# Mutating a helical minibinder against an HPr family phosphocarrier

A protein surface that sets charged and oily side chains close together poses a difficult chemical problem. A partner must cover the nonpolar parts while compensating any polar group that it cuts off from water. The target here, an HPr family phosphocarrier from Bacillota, presented such a site: a largely helical surface with arginines, a histidine and small polar residues alongside valine and methionines. The binder was a 66-residue miniprotein that met it with two helices.

Target sequence: MIVRELEVLNELGFHSRVACRITRSAGEFQSSVHVKKNGQSFDLKNVTGVMMANAKHGDVVTVEIEGPDEEAAAAAMEKLFAEKFGER

Starting binder sequence: QHHEEHHSGESEAAERLAKIRENILDLTMLIKQIIKLLKNGSNEHLLRESIEDAIKIIMEILEMLQ

Co-folded model of the target and the binder:
């Protein structure tokens, strides 16, 4: 299992377009990918789940990745967050 | 030399088509999400947000086709 603290850097945070992009990226991997926020866990392979996490600009979320391709999945999530999900 | 014709326009067109393709992928997944929210009912805030984002994606595609 890989655990990463990732900052939400885009202006709109986890709105529906970003949720789709996160879900599409996470769905490429066999590993499970979850965000922990406020004691809750949200599946990043589920668009509604990502939207319900409702992370905002400036939030730091805990991303937990576990599975056979967890290193590739973690690298992909780090890159996606760092690139602001292709947004402002 | 005529094979030195700049490719800037062709490269920009290919890049624009790639961006449109990415927007179509976003839009496709978002439409699936909208359908899911309609089936489940009662989450009008998420539904409104998803529809608003879909409209923005469509407008971005249209602007790229100018």
């Amino acid at each position: 299992m890989i655990v990463r603290e990732l900052e939400v850097l885009n202006e709109l945070g986890f709105h529906s377009r970003v949720a789709c992009r996160i879900t599409r990226s996470a769905g490429e991997f066999q590993s499970s990918v979850h965000v922990k926020k406020n004691g809750q866990s949200f599946d990043l392979k589920n668009v509604t789940g990502v939207m319900m996490a409702n992370a905002k600009h400036g939030d730091v979320v805990t991303v937990e990745i576990e599975g056979p391709d967890e290193e590739a999945a973690a690298a992909a999530m780090e890159k996606l967050f760092a690139e602001k999900f292709g947004e402002r | 030399q005529h094979h030195e014709e700049h490719h800037s326009g062709e490269s920009e067109a290919a890049e624009r088509l790639a961006k449109i393709r990415e927007n179509i992928l976003d839009l496709t997944m978002l439409i699936k999400q909208i359908i899911k929210l309609l089936k489940n009912g009662s989450n009008e805030h998420l539904l409104r947000e998803s529809i608003e984002d879909a409209i923005k994606i469509i407008m971005e595609i249209l602007e790229m086709l100018q």

All structures and binding outcomes described here were computed, not measured. Each design was made from the best design so far, initially the starting binder, and compared with it.

## Leu30 to Phe and Leu46 to Val

On the binder's first helix, Leu30 lay against target Ser16 and Cys20; on the second, Leu46 rested on target Met51 and Met52. When they became Phe and Val, predicted binding deteriorated sharply. No reliable arrangement of the complex emerged. The ring may have crowded one patch, or the shorter valine fallen short of the other, but this design could not separate the effects.

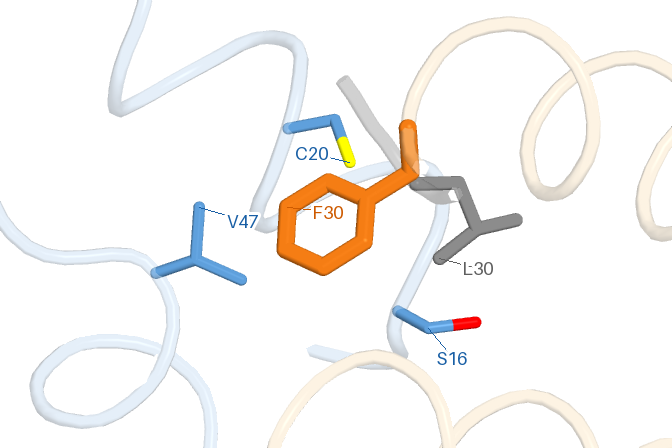
Leu30 to Phe near target Ser16, Cys20 and Val47, with the old side chain in gray, the new one in orange and target residues in blue. In every panel, a dashed line is a polar contact in that particular model; the discussion ignores those that don't recur across predictions.

## Asn23 to Asp and Ile57 to Asn

Binder Asn23 hydrogen-bonded to target Arg17, and Ile57 packed against the same arginine from the second helix. Introducing Asp23 and Asn57 greatly decreased the predicted affinity, and the binder could not be placed with confidence. An arginine offers nonpolar surface as well as charge, so losing the isoleucine's cover was one possible cause, although either mutation could have contributed.

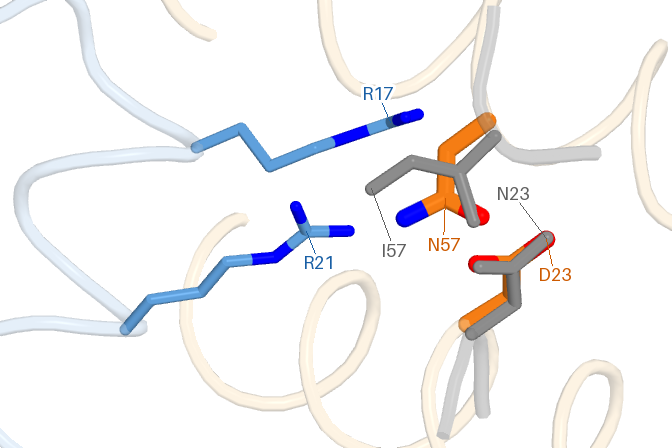
Asn23 to Asp and Ile57 to Asn, with target Arg17 and Arg21.

## Asn23 to Gln

Binder Asn23, the hydrogen-bond partner of target Arg17, was next lengthened to Gln. Against the starting binder, this design was predicted to bind worse. Gln23 made the same bond, so the contacts did not explain the decline; perhaps ordering a more flexible side chain cost something for no added return.

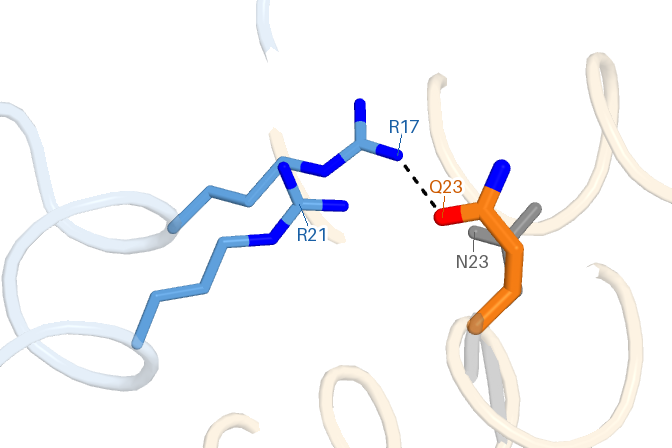
Asn23 to Gln, with target Arg17 and Arg21.

## Ile24 to Leu

Binder Ile24, on the first helix, had no lasting contact with the target. Swapping in Leu left predicted binding essentially unaltered. The leucine also stayed clear of the target, consistent with a conservative exchange outside the interface. It was not retained.

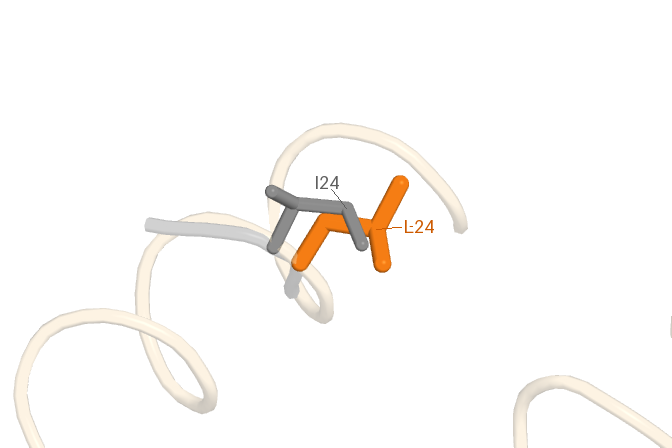
Ile24 to Leu, with no target residue close enough to be drawn.

## Glu60 to Trp

Binder Glu60 formed a salt bridge from the second helix to target Arg17. With Trp in its place, predicted binding fell steeply, and no dependable bound structure was obtained. Tryptophan can stack on arginine, but here a bulky, neutral ring was apparently a poor substitute for a carboxylate.

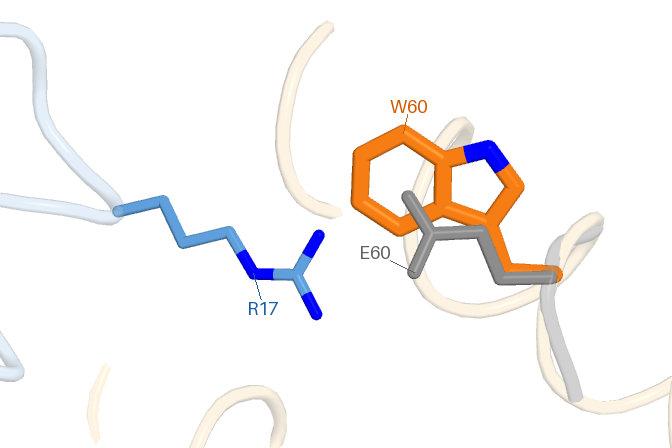
Glu60 to Trp near target Arg17, with the variant laid onto the earlier design's pose.

## Asp26 to Ser and Leu46 to Ile

Binder Asp26 formed salt bridges with target Arg17, Arg21 and Arg24, while Leu46 covered target Met51 and Met52. Introducing Ser26 and Ile46 lowered the computed affinity drastically and left the binder's position uncertain. Removing a negative charge from amid the arginines was a plausible cause, though the altered branching at position 46 could not be excluded. The starting binder remained the best design so far.

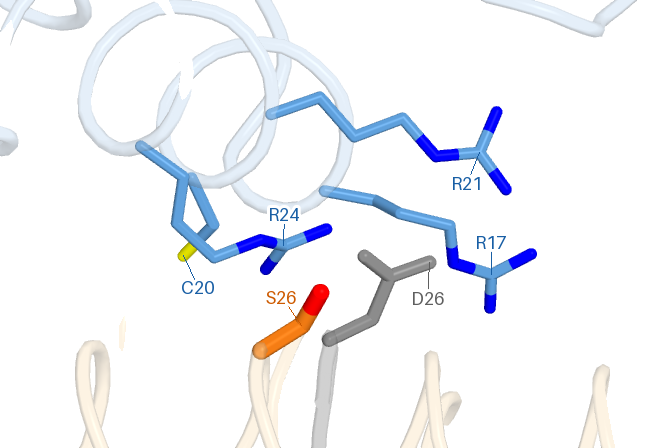
Asp26 to Ser, with target Arg17, Cys20, Arg21 and Arg24.

## Asp53 to Glu

Binder Asp53, on the second helix, hydrogen-bonded to target His15 and Ser16 and to the backbone of Ser16 and Arg17. The design with Glu here was predicted to bind better and became the best design so far.

Glu53 gave up those hydrogen bonds, instead lying against Arg17 and forming a salt bridge with it. Meanwhile, binder Asn23 lost its hydrogen bond to that arginine, and Asp26 its salt bridge to it. The extra methylene probably let the carboxylate reach a charged partner, a gain that seemed to outweigh the bonds surrendered.

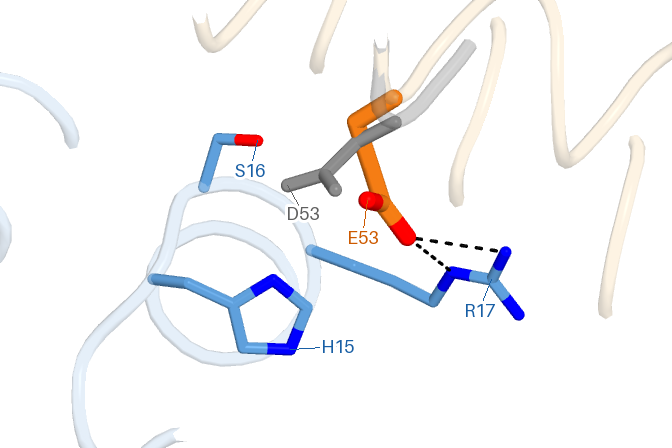
Asp53 to Glu, with target His15, Ser16 and Arg17.

## Leu25 to Ser and Glu49 to Met

Binder Leu25 leaned on target Arg24. Glu49 touched target His15, Ser16 and Met51 and hydrogen-bonded to the Ser16 backbone. Swapped into the best design so far, Ser25 and Met49 severely impaired predicted binding.

Ser25 hydrogen-bonded to Arg24, but Met49 only grazed Ser16 and Met51. Elsewhere, binder Glu22 gained a salt bridge to target Arg21, and Glu53 settled against Ser16. These additions may have been too little to replace the backbone hydrogen bond or the nonpolar cover on Arg24; neither mutation could be blamed alone.

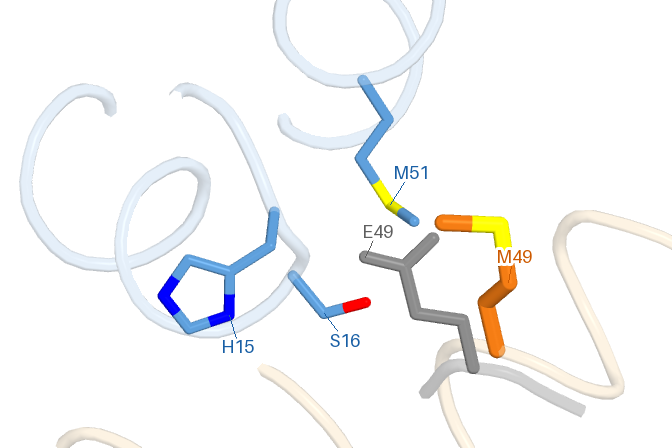
Glu49 to Met, with target His15, Ser16 and Met51.

## Leu30 to Met

In the best design so far, binder Leu30 sat against target Cys20. On its mutation to Met, predicted binding weakened. Met30 spread over Ser16, Arg17 and Cys20, while neighboring binder Met29 lost contact with target Val47. The longer side chain seemingly disturbed the local fit despite touching more of the target.

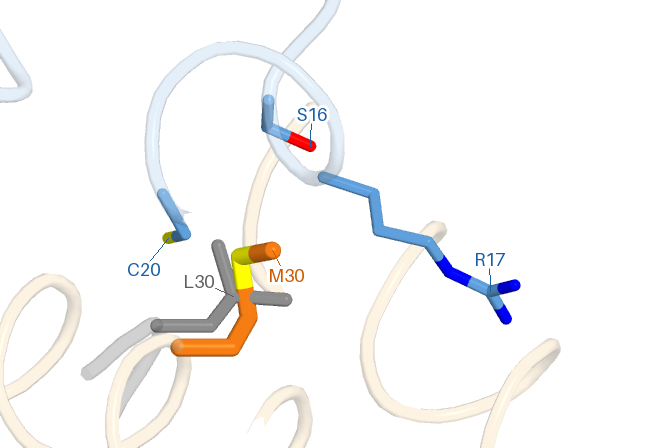
Leu30 to Met, with target Ser16, Arg17 and Cys20.

## Leu30 to Phe

Binder Leu30, still resting on target Cys20, was then changed to Phe with no accompanying mutation. Introducing the ring reduced the predicted affinity by a large margin.

Phe30 reached target Ser16, Cys20 and Met51, and the surrounding contacts shifted. Binder Asn23 and Asp26 regained their bonds to Arg17, and Asp26 touched Cys20, but Asp26 lost its packing and salt bridge with Arg21, and Met29 left Val47. Together with the methionine result, this suggested a space that suited leucine and accepted longer or bulkier groups only by rearranging.

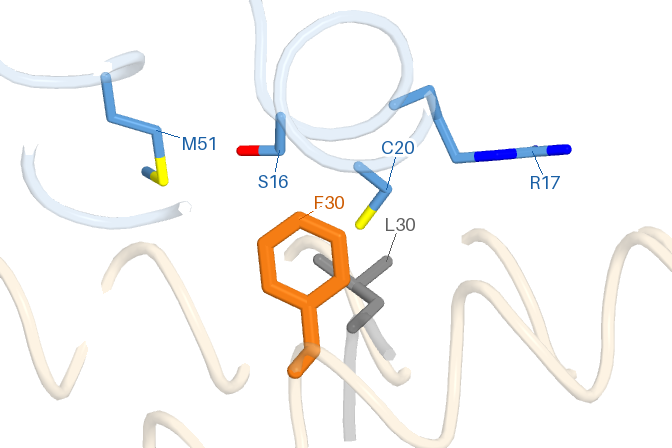
Leu30 to Phe, with target Ser16, Arg17, Cys20 and Met51.

## Met29 to Asp

Binder Met29 stretched from the first helix across target Cys20, Thr23, Arg24 and Val47. Compared with the best design so far, the Asp29 variant was predicted to be the stronger binder, and it was carried forward with Glu53.

The aspartate kept the contact with Cys20, relinquished Thr23 and Val47, and formed a salt bridge with Arg24. At this positively charged part of the site, an ion pair was apparently worth more than broad nonpolar contact.

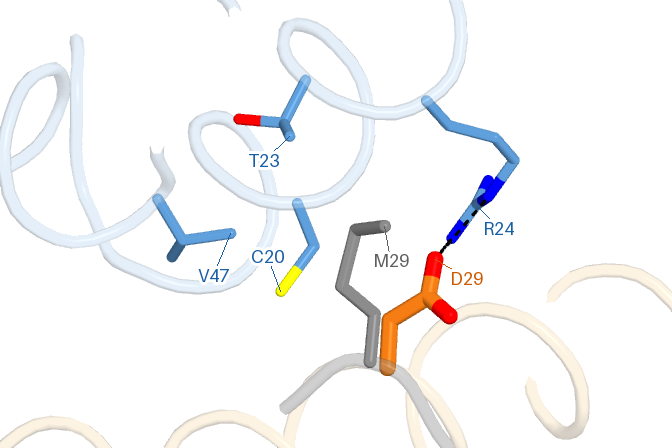
Met29 to Asp, with target Cys20, Thr23, Arg24 and Val47.

## Asn23 to Asp

By this stage, binder Asn23 only brushed target Arg17. Swapping Asp into the position made no appreciable difference to predicted binding, and the mutation was not kept. Asp23 was equally marginal in its contact, so the new charge probably had little to act on. This cast suspicion on Ile57 to Asn in the earlier double mutant, although the background had since changed.

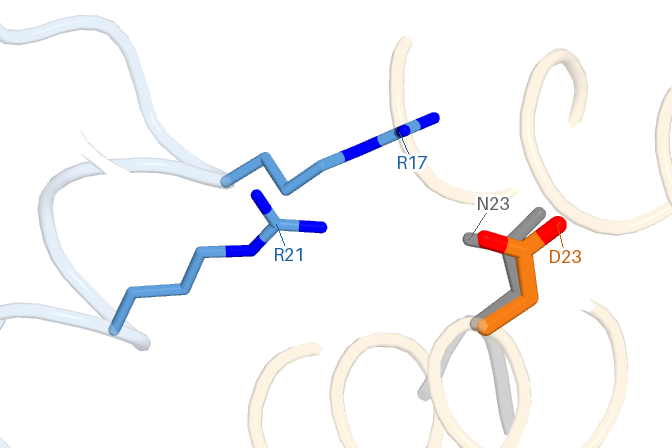
Asn23 to Asp, with target Arg17 and Arg21.

## Leu46 to Met

Binder Leu46 still lay on target Met51 and Met52. With Met in its place, predicted binding held steady. Met46 preserved that packing and also reached target Thr48, suggesting that this patch could accommodate a flexible hydrophobic side chain without rewarding its extra reach. Leucine was retained.

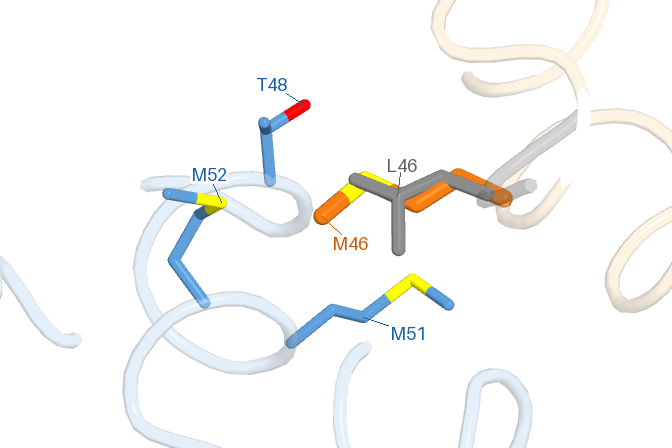
Leu46 to Met, with target Thr48, Met51 and Met52.

## Glu49 to Gln

Binder Glu49 hydrogen-bonded to the backbone of target Ser16 and touched Met51. Introducing Gln, similar in shape but neutral, decreased the predicted affinity.

Gln49 kept the backbone bond but lost Met51. Binder Glu53 also abandoned its packing and salt bridge with Arg17 and hydrogen-bonded to His15, while Asn23 and Asp26 re-engaged Arg17. The negative charge at position 49 may therefore have helped to organize the nearby polar network, a reading also consistent with the earlier design containing Met49.

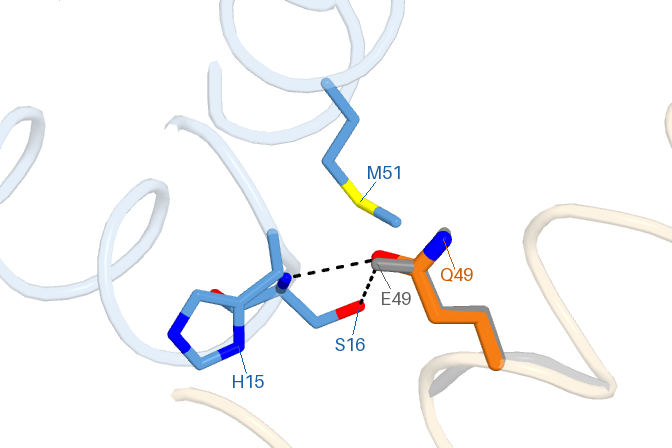
Glu49 to Gln, with target His15, Ser16 and Met51.

## Leu30 to Thr and Ile57 to Tyr

Binder Leu30 now contacted target Ser16 and Cys20, and Ile57 flanked target Arg17. The design carrying Thr30 and Tyr57 was predicted to be far worse than the best design so far, and it yielded no trustworthy binding geometry. Threonine may have underfilled the leucine's space, or tyrosine crowded the arginine; their separate effects remained unknown.

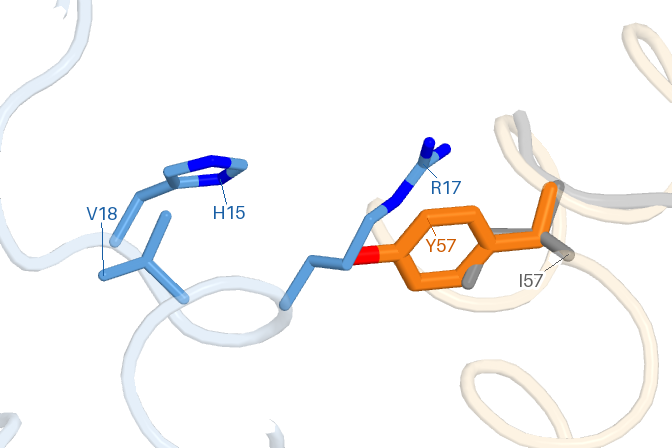
Ile57 to Tyr near target His15, Arg17 and Val18, with the variant laid onto the earlier design's pose.

## Leu25 to Val and Leu37 to Phe

On the binder's first helix, Leu25 was linked to target Arg24 by a backbone hydrogen bond, and Leu37 scarcely reached target Thr48. Swapped in together, Val25 and Phe37 boosted predicted binding, and both were kept.

Val25 packed against Arg24, and Phe37 against Thr48 and Met51. Binder Glu49 and Glu53 also came into contact with target His15. The ring plausibly filled space that leucine had left open, but the gain could be credited only to the pair.

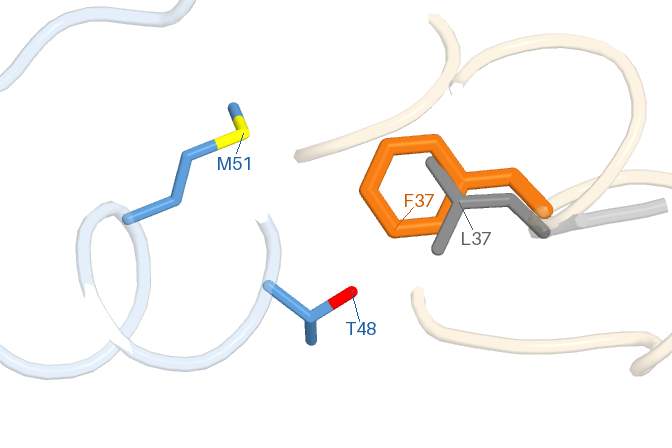
Leu37 to Phe, with target Thr48 and Met51.

## The resulting binder

The best design overall combined Asp53 to Glu, Met29 to Asp, Leu25 to Val and Leu37 to Phe. It was predicted to bind far better than the starting binder, and its interface was modelled with confidence.

Final binder sequence: QHHEEHHSGESEAAERLAKIRENIVDLTDLIKQIIKFLKNGSNEHLLRESIEEAIKIIMEILEMLQ

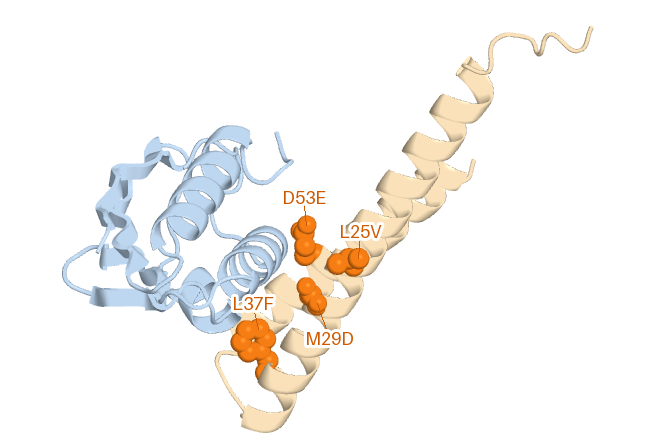
The whole final complex, with the target in pale blue, the binder in pale orange and the side chains that differ from the start as orange spheres.

## What this target wants from a binder

The predictions favored well-placed acids along the target's arginines. Binder Asp26 paired with Arg21 and Arg24, Asp29 with Arg24, and Glu53 and Glu60 with Arg17. Reach mattered, since position 53 did better with glutamate than aspartate, whereas an added acid at the peripheral position 23 brought nothing. Glu49, bonded to the target's Ser16 backbone, was preferred to its neutral counterpart.

Around these charges, the favored design used hydrophobic side chains matched to the available space: Leu30 on target Ser16 and Cys20, leucine or methionine at position 46 on Met51 and Met52, and Ile57 along Arg17. Phe37 on Thr48 and Met51 and Val25 on Arg24 were supported as a pair. Binder Gln33, never varied, packed against target Val47 and hydrogen-bonded to Thr48.

The predictions argued against methionine or phenylalanine at position 30, glutamine at 23 or 49, and tryptophan at 60. Removing the acid at 26, replacing Ile57 and placing a β-branched residue at 46 also warranted caution, though each was tested only alongside another mutation. Touching more of the target was not in itself rewarded; complementary charge and fit were the better guides.